The target is an Asp23/Gls24 family envelope stress response protein from Lacticaseibacillus, or possibly one domain of it.

Target sequence: MTEHNLHFDDHVLEKIVALTAQEIPGVYRLEGNLITNVADKLRKTPNQTKGVAIDMPDDDHVQVTLDAILHYGQAAQDVFAEVTEAITERVLELTGLTVDKIDMTVKDMLTDAEIAEQENKDRDQTDAKADPKAEKTAPAMA

The binder is a nanobody, with starting sequence: QVQLQESGGGLVQAGGSLRLSCAASGSISSRSIMGWYRQAPGKQREFVAISVGDYTNPAGSVKGRFTISRDNAKNTVYLQMNSLEPEDTAVYYCNVRQKGREYWGQGTQVTVSA

In silico complex, binder last:
Amino acid sequence: MTEHNLHFDDHVLEKIVALTAQEIPGVYRLEGNLITNVADKLRKTPNQTKGVAIDMPDDDHVQVTLDAILHYGQAAQDVFAEVTEAITERVLELTGLTVDKIDMTVKDMLTDAEIAEQENKDRDQTDAKADPKAEKTAPAMA
Amino acid sequence: QVQLQESGGGLVQAGGSLRLSCAASGSISSRSIMGWYRQAPGKQREFVAISVGDYTNPAGSVKGRFTISRDNAKNTVYLQMNSLEPEDTAVYYCNVRQKGREYWGQGTQVTVSA
Repeated sequence: MTEHNLHFDDHVLEKIVALTAQEIPGVYRLEGNLITNVADKLRKTPNQTKGVAIDMPDDDHVQVTLDAILHYGQAAQDVFAEVTEAITERVLELTGLTVDKIDMTVKDMLTDAEIAEQENKDRDQTDAKADPKAEKTAPAMA
Repeated sequence: QVQLQESGGGLVQAGGSLRLSCAASGSISSRSIMGWYRQAPGKQREFVAISVGDYTNPAGSVKGRFTISRDNAKNTVYLQMNSLEPEDTAVYYCNVRQKGREYWGQGTQVTVSA
């Protein structure tokens, strides 16, 4: 028998979890992935893994903590069930690891009007885009 | 998977009107964020209007002249442009954001002559 070991940094798991959670329709975004007015002036790239914490109690198991901002109106327990199922399936598929705990904190629930206002703040400001070295990927605007 | 197709652009005289359409194919969530952007020659792409559910929010520069609307049955977002000025000349792009992903159309040219 030849021994082979595959290990994953927490950052890899954080990325898988963050991307998967944001695919769930009731999830607006994870906390820390919001663009602020200060960040826009500095042209900071959103941190895709903020709002996710990973703990690995052993080599085969993963525990996930999430801070999420949801759309107002859908029952949070239903969103949580969808998030849990998707994360568990995707982590197993991509890594072979078992997710045995998911804790999700709902940091806010935003109405359509609040989301529109937040999106205007995130996308507004030509002077925030005056830096010629900043990455400008209009197709990737969020 | 979402594909966007803009239509309705063209040449119009100042003071005229145009209506842009953006038809989305594929699965569109009722929670999707849909919008219009434009890019004039030599300028950066700028926000024009956004629709979130039943809420709409035009950019200040076009408030009162442009109106965004959405037909959920047709998966289509519209931009009604009135009182057009030569400064409105640009390529107009449709944008949809849902499920952590963002999609852009290929754009439609709007040219406003004096």

The site centres on a target helix bearing Asp112, Ala113, Ile115, Ala116, Glu117, Glu119, Asn120 and Arg123, followed by loop residues Asp124 and Thr126. Gln22, Glu23, Pro25, Gly26, Tyr28, His71 and Gln74 complete it. All structures and binding effects here are predicted by computation, not measured in a laboratory.

Numbering is sequential along each chain, not by an antibody scheme. Every swap is made in the binder, and the baseline is the best design so far, initially the starting sequence.

## Round 1

Lysine in place of Arg31, with phenylalanine in place of Tyr55, is predicted to weaken binding. In the baseline, Arg31 of CDR1 rests on target His71, and Tyr55 of CDR2 covers target Asp112, Ala113 and Ala116. Both swaps are conservative, yet the variant has no reliable pose, so its contacts cannot explain the loss.

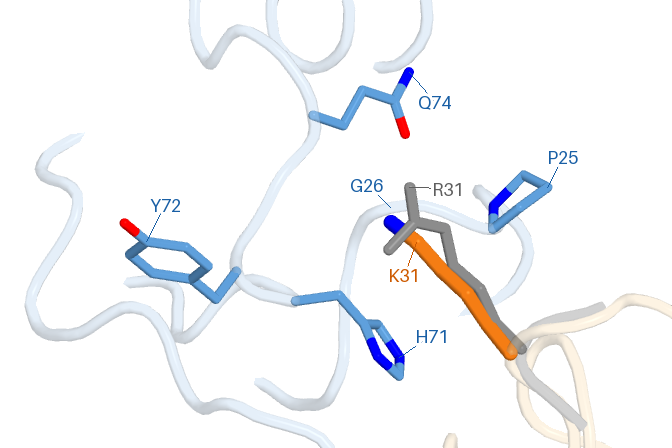
Lysine in place of Arg31, overlaid on the earlier pose near target Pro25 and His71, with the old side chain gray, the new one orange and target residues blue. The close-ups each come from a single predicted structure, whose polar contacts are dashed; only those that persist from model to model count as bonds in the text.

## Round 2

Glycine in place of Arg97 and arginine in place of Lys99, both in CDR3, are predicted to weaken binding. Arg97 forms a salt bridge with target Glu119, despite nearby positive charges on target Arg29 and Arg123, while Lys99 lies against Glu23. The new pose is uncertain, but glycine cannot supply that bridge.

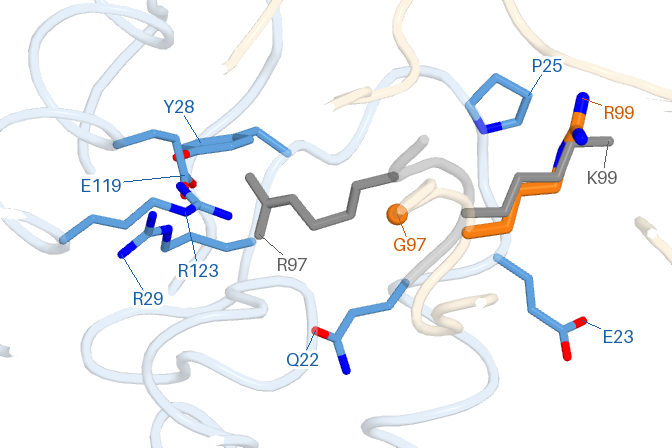
Glycine in place of Arg97 and arginine in place of Lys99, with target Glu23, Glu119 and Arg123.

## Round 3

With isoleucine in place of Gly53, valine in place of Asn95 and phenylalanine in place of Arg97, predicted binding weakens. Gly53 only grazes target Asp112, as Asn95 does Arg123. No dependable pose emerges, though an uncharged ring at position 97 would again forfeit the pairing with Glu119.

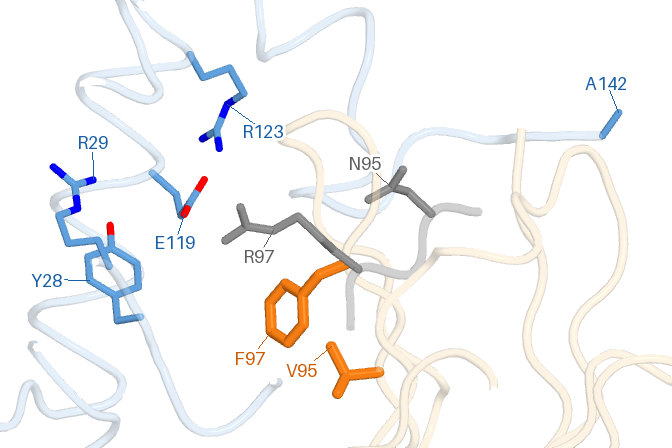
Phenylalanine in place of Arg97 and valine in place of Asn95, with target Glu119 and Arg123.

## Round 4

Valine in place of Arg97, together with leucine in place of Glu102, is predicted to weaken binding. These CDR3 residues form salt bridges with target Glu119 and Arg123, respectively. Hydrophobic replacements would leave those charges unpartnered, a plausible cost, although the variant cannot be placed with confidence.

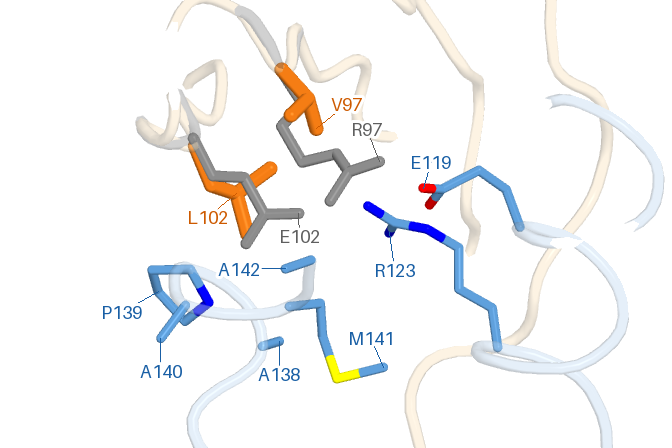
Valine in place of Arg97 and leucine in place of Glu102, overlaid on the earlier pose beside target Glu119 and Arg123.

## Round 5

Weaker binding is predicted for tryptophan in place of Tyr55 with aspartate in place of Glu102. The larger ring may fit poorly over target Ala113 and Ala116, and the shorter acid may fall short of Arg123. Without a trustworthy pose, both ideas remain conjecture.

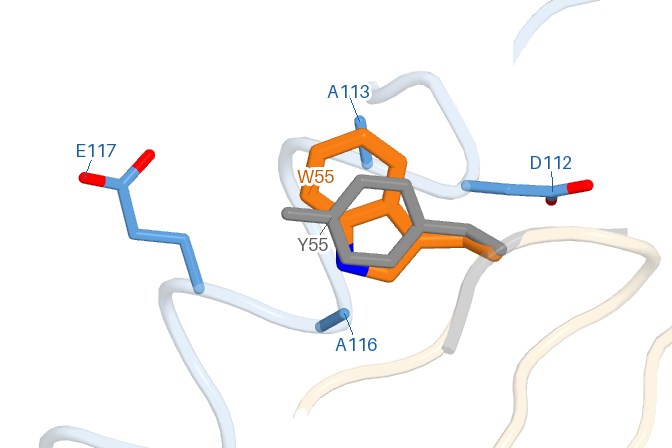
Tryptophan in place of Tyr55, overlaid on the earlier pose near target Asp112, Ala113 and Ala116.

## Round 6

Asparagine in place of Gly53 and isoleucine in place of Glu102 are predicted to weaken binding. The first adds a side chain near target Asp112, and the second removes the charge that pairs with Arg123. The resulting placement is too uncertain to show which matters.

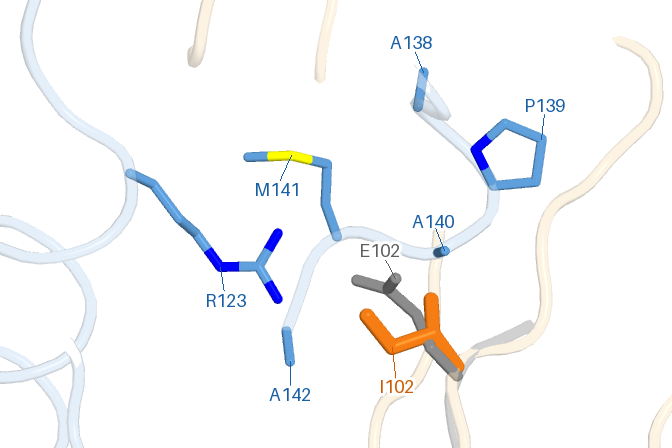
Isoleucine in place of Glu102, overlaid on the earlier pose near target Arg123.

## Round 7

Isoleucine in place of Val52, serine in place of Arg101 and arginine in place of Glu102 together weaken predicted binding. Val52 sits against target Asp112, Ile115 and Ala116, while Arg101 pairs with Glu23. The pose is unresolved, but serine gives up that pairing, and arginine at 102 could repel target Arg123.

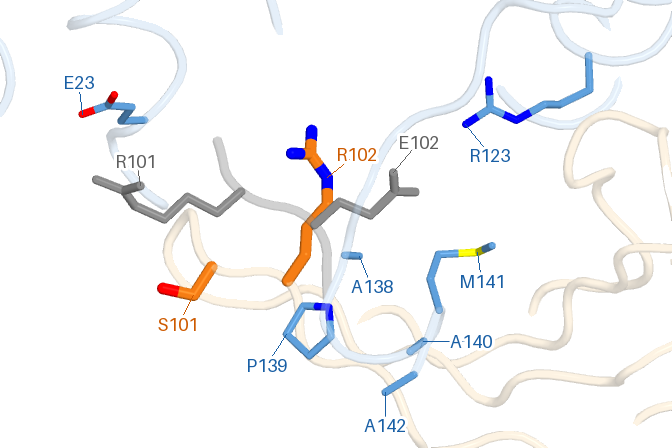
Arginine in place of Glu102 and serine in place of Arg101, with target Glu23 and Arg123.

## Round 8

Histidine in place of Asp54, with valine in place of Glu102, is predicted to weaken binding. Asp54 of CDR2 has only marginal contact with target Asp112, so losing the bridge from Glu102 to Arg123 is the more obvious suspect. No reliable pose is available to check this.

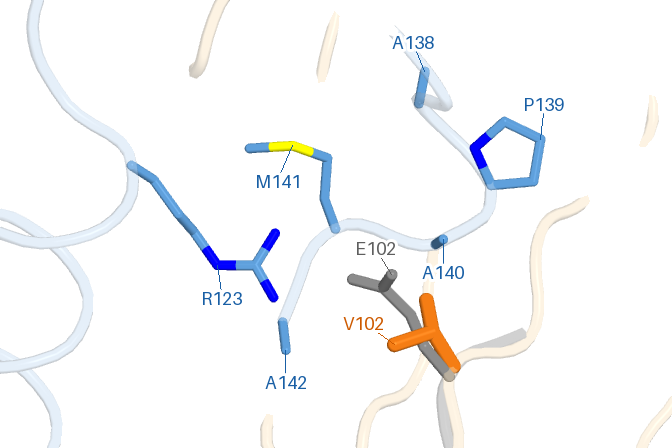
Valine in place of Glu102, overlaid on the earlier pose near target Arg123.

## Round 9

Predicted binding weakens with asparagine in place of Asp54, phenylalanine in place of Tyr55 and serine in place of Gly100. Gly100 of CDR3 makes a backbone-to-backbone hydrogen bond with target Gln22. Glycine tolerates backbone angles that serine disfavors, which may matter here, but the variant's geometry is uncertain.

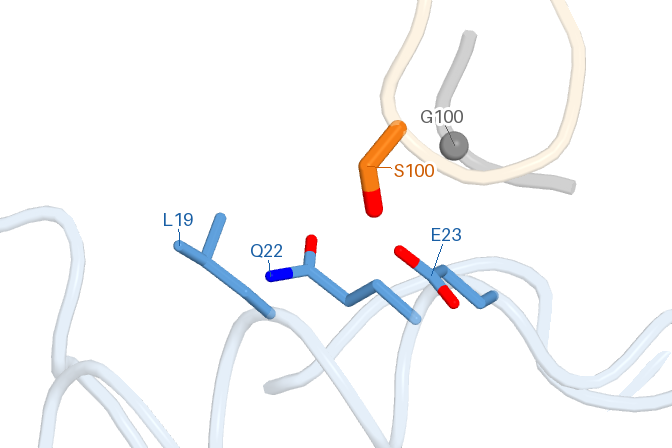
Serine in place of Gly100, with target Leu19, Gln22 and Glu23.

## Round 10

Glutamate in place of Asp54 and arginine in place of Glu102 are predicted to weaken binding, so the starting design remains the baseline. The swaps could bring like charges together at target Asp112 and Arg123, respectively. With no settled pose, this repulsion is only an inference.

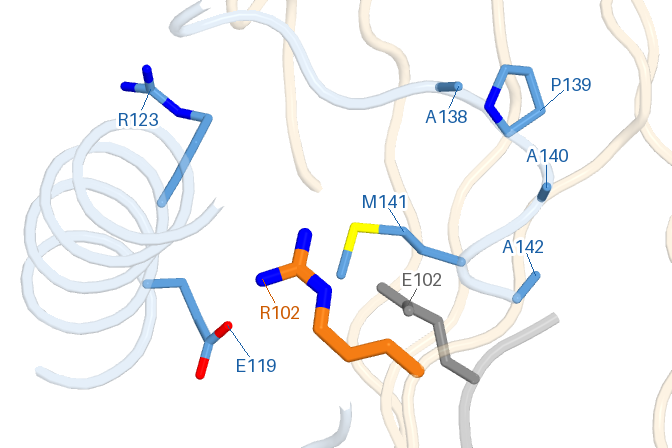
Arginine in place of Glu102, with target Glu119 and Arg123.

## Round 11

Valine in place of Pro58, with phenylalanine in place of Lys99, is predicted to strengthen binding greatly, and both swaps enter the baseline. Position 58 in CDR2 has no steady target contact before or after. Phe99 merely brushes target Gln22 and Glu23, whereas lysine rested on Glu23.

The pose shifts, bringing binder Ile50 onto target Ala116 and binder Arg45 near the like charge of Arg123. These contacts hardly explain so large a gain. Replacing proline may free the backbone to settle differently, but neither swap is tested alone.

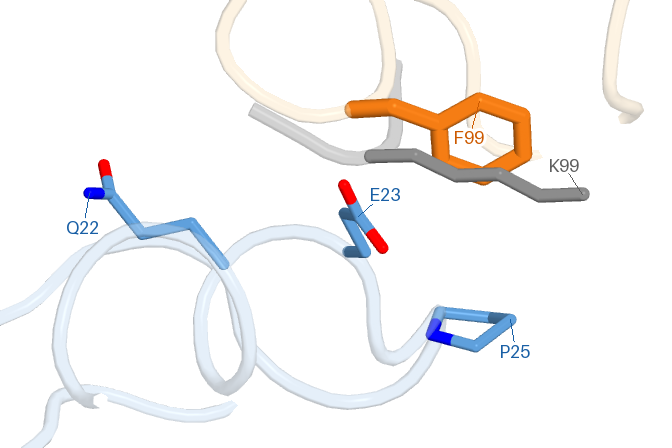
Phenylalanine in place of Lys99, with target Gln22, Glu23 and Pro25.

## Round 12

Tyrosine in place of Ile33, leucine in place of Asn95 and tyrosine in place of Phe99 are predicted to weaken binding sharply. Ile33 of CDR1 fits against target Ile115 and Glu119, while the other positions make only glancing contact. A bulky ring at 33 may crowd the helix, though no credible pose remains to show it.

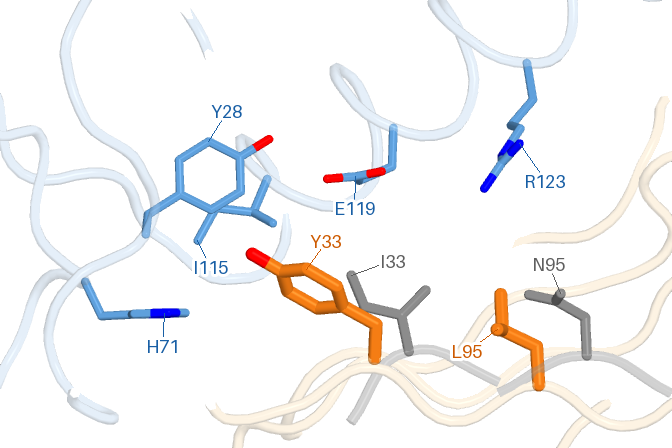
Tyrosine in place of Ile33 and leucine in place of Asn95, with target Ile115, Glu119 and Arg123.

## Round 13

Much weaker binding is predicted with serine in place of both Gly53 and Tyr55. This puts small polar groups near target Asp112 and removes the ring covering Ala113 and Ala116. The variant cannot be positioned reliably, leaving the cause open.

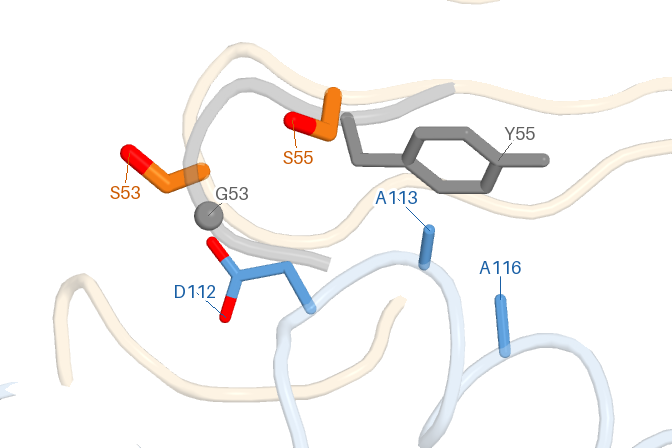
Serine in place of Tyr55 and Gly53, overlaid on the earlier pose near target Asp112, Ala113 and Ala116.

## Round 14

Leucine in place of Arg31, valine in place of Ile50 and phenylalanine in place of Tyr55 are predicted to strengthen binding substantially, and all are kept. The binder adopts a different pose. Leu31 retains target His71 but not Pro25, which arginine also touched. Val50 of CDR2 reaches Glu119 as well as Ala116, and Phe55 keeps Asp112 and Ala113 while leaving Ala116.

Trimming these side chains may let the binder seat better on the helix. Phe55 also appears in the losses of rounds 1 and 9, so the credit belongs to the combination.

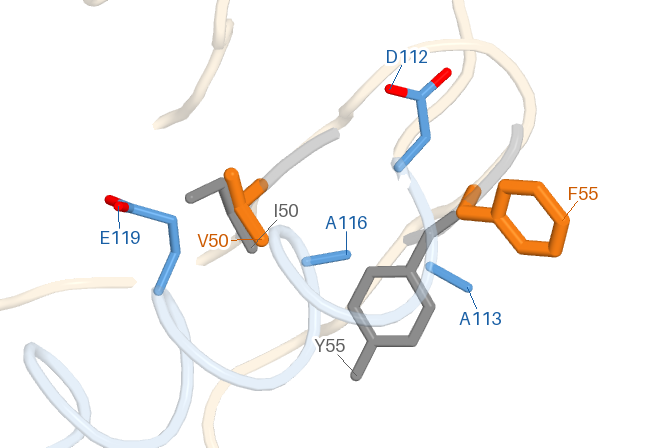
Phenylalanine in place of Tyr55 and valine in place of Ile50, with the old binder overlaid on the new pose beside target Asp112, Ala113, Ala116 and Glu119.

## Round 15

Alanine in place of Phe55, with glutamate in place of Phe99, is predicted to strengthen binding and becomes the baseline. Ala55 still meets target Asp112 and Ala113, suggesting that a ring is unnecessary in this pose. Glu99 keeps Pro25 but leaves Glu23, consistent with like charges staying apart.

As the pose shifts, binder Leu31 gains contact with target Gln74, and the backbone of framework Gly60 forms a hydrogen bond to target Thr126. These additions may underlie the gain.

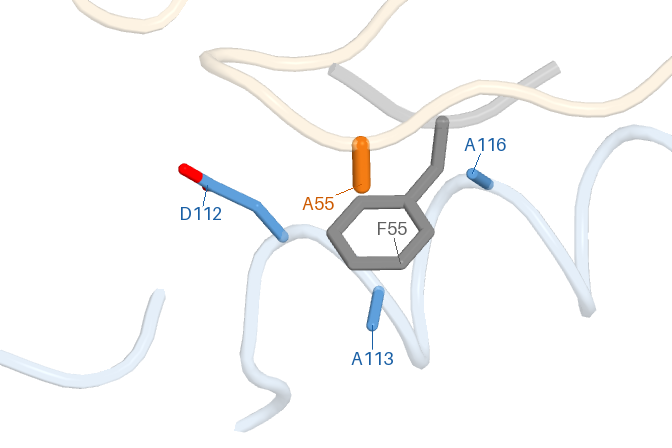
Alanine in place of Phe55, with target Asp112, Ala113 and Ala116.

## Round 16

Arginine in place of Glu99 and serine in place of Gly100 are predicted to weaken binding markedly. Arg99 lies on target Glu23 rather than Pro25. Ser100 touches Gln22 without glycine's backbone hydrogen bond, and binder Gly60 loses its bond to Thr126. Binder Leu31 gains Pro25 and Glu102 regains its bridge to Arg123, but these apparently do not compensate.

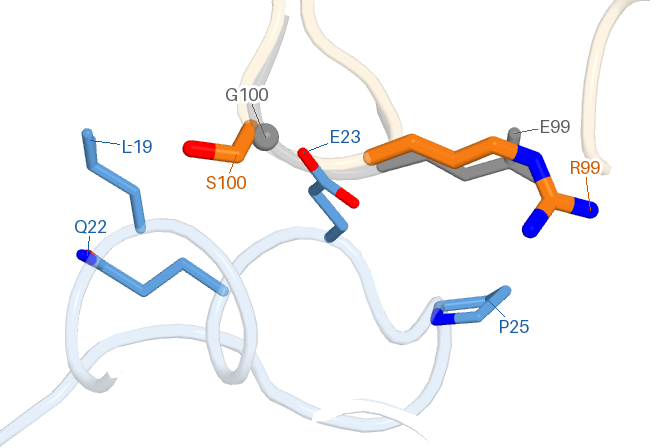
Arginine in place of Glu99 and serine in place of Gly100, with target Gln22, Glu23 and Pro25.

## Round 17

With arginine in place of both Leu31 and Gly53, and leucine in place of Arg97, predicted binding weakens severely. Arg31 keeps target His71 but trades Gln74 for Pro25. Leu97 scarcely reaches Glu119, losing the salt bridge.

Arg53 gains a bridge to target Asp112, and binder Asn95 a hydrogen bond to Arg123. However, the shifted pose separates binder Gly60 from Asp124 and Thr126, and Glu99 from Pro25. The losses seem to outweigh the new bonds.

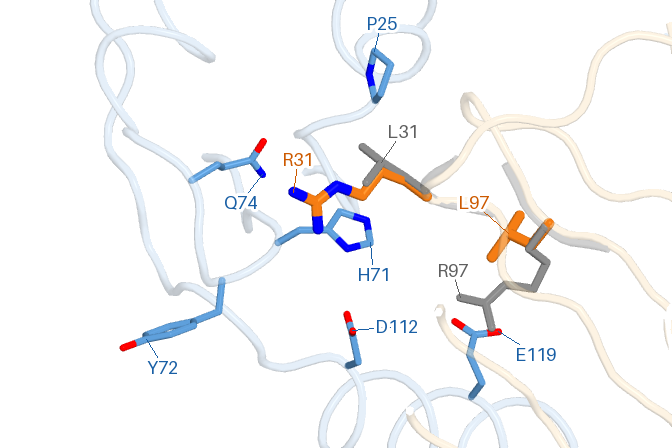
Arginine in place of Leu31 and leucine in place of Arg97, with the old binder overlaid on the new pose near target Pro25, His71, Gln74 and Glu119.

## Round 18

Valine in place of Ala55, with arginine in place of Glu99, is predicted to weaken binding greatly. Val55 keeps target Asp112 and Ala113, while Arg99 again exchanges Pro25 for Glu23. As in round 16, binder Leu31 gains Pro25 and Glu102 pairs with Arg123.

The pose shifts, binder Phe47 leaves target Asp124, and binder Asn57 and Val58 lose their hydrogen bonds to Asn120. Arg99 may be drawing the binder toward Glu23 at the expense of the far end of the helix.

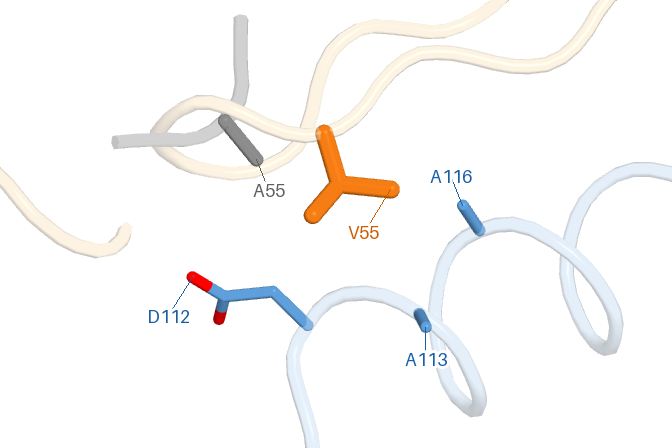
Valine in place of Ala55, with target Asp112, Ala113 and Ala116.

## The final design

The best design is that of round 15, which carries Leu31, Val50, Ala55, Val58 and Glu99. Its modelled interface is confident, and it is predicted to bind far more strongly than the starting design.

Final sequence: QVQLQESGGGLVQAGGSLRLSCAASGSISSLSIMGWYRQAPGKQREFVAVSVGDATNVAGSVKGRFTISRDNAKNTVYLQMNSLEPEDTAVYYCNVRQEGREYWGQGTQVTVSA

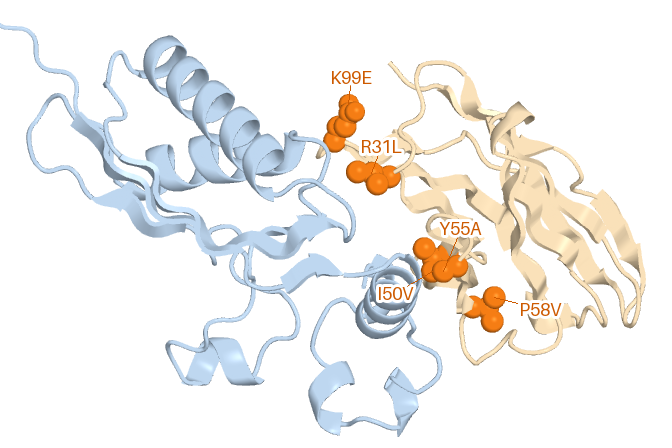
The whole final complex, with the target pale blue, the binder pale orange and side chains that differ from the start as orange spheres.

## What the target wants

The predictions favor compact nonpolar side chains along the target helix. Binder Ile33, Val50, Val52 and Ala55 cover the stretch from Asp112 to Glu119, with Ile33 also reaching Tyr28. Nearby, Leu31 lies on target His71 and Gln74.

Further along, they favor aromatic packing and hydrogen bonds. Binder Phe47 rests on target Asn120, Arg123 and Asp124, and Tyr37 bonds to Arg123. Binder Asn57 bonds to Glu117 and Asn120, while the backbones of Val58, Gly60 and Ser61 engage Asn120, Asp124 and Thr126 between them. In CDR3, the favored arrangement pairs Arg97 with target Glu119, sets Glu99 on Pro25 and keeps Gly100 bonded to the backbone of Gln22.

The predictions disfavor removing Arg97, adding a side chain at Gly53 or Gly100, replacing Glu102 in the starting design, and placing arginine at 99, although each is tested only alongside other swaps. They also caution against chasing salt bridges, since variants that gain one while losing hydrogen bonds between Asn120 and Thr126 of the target are predicted to bind much more weakly.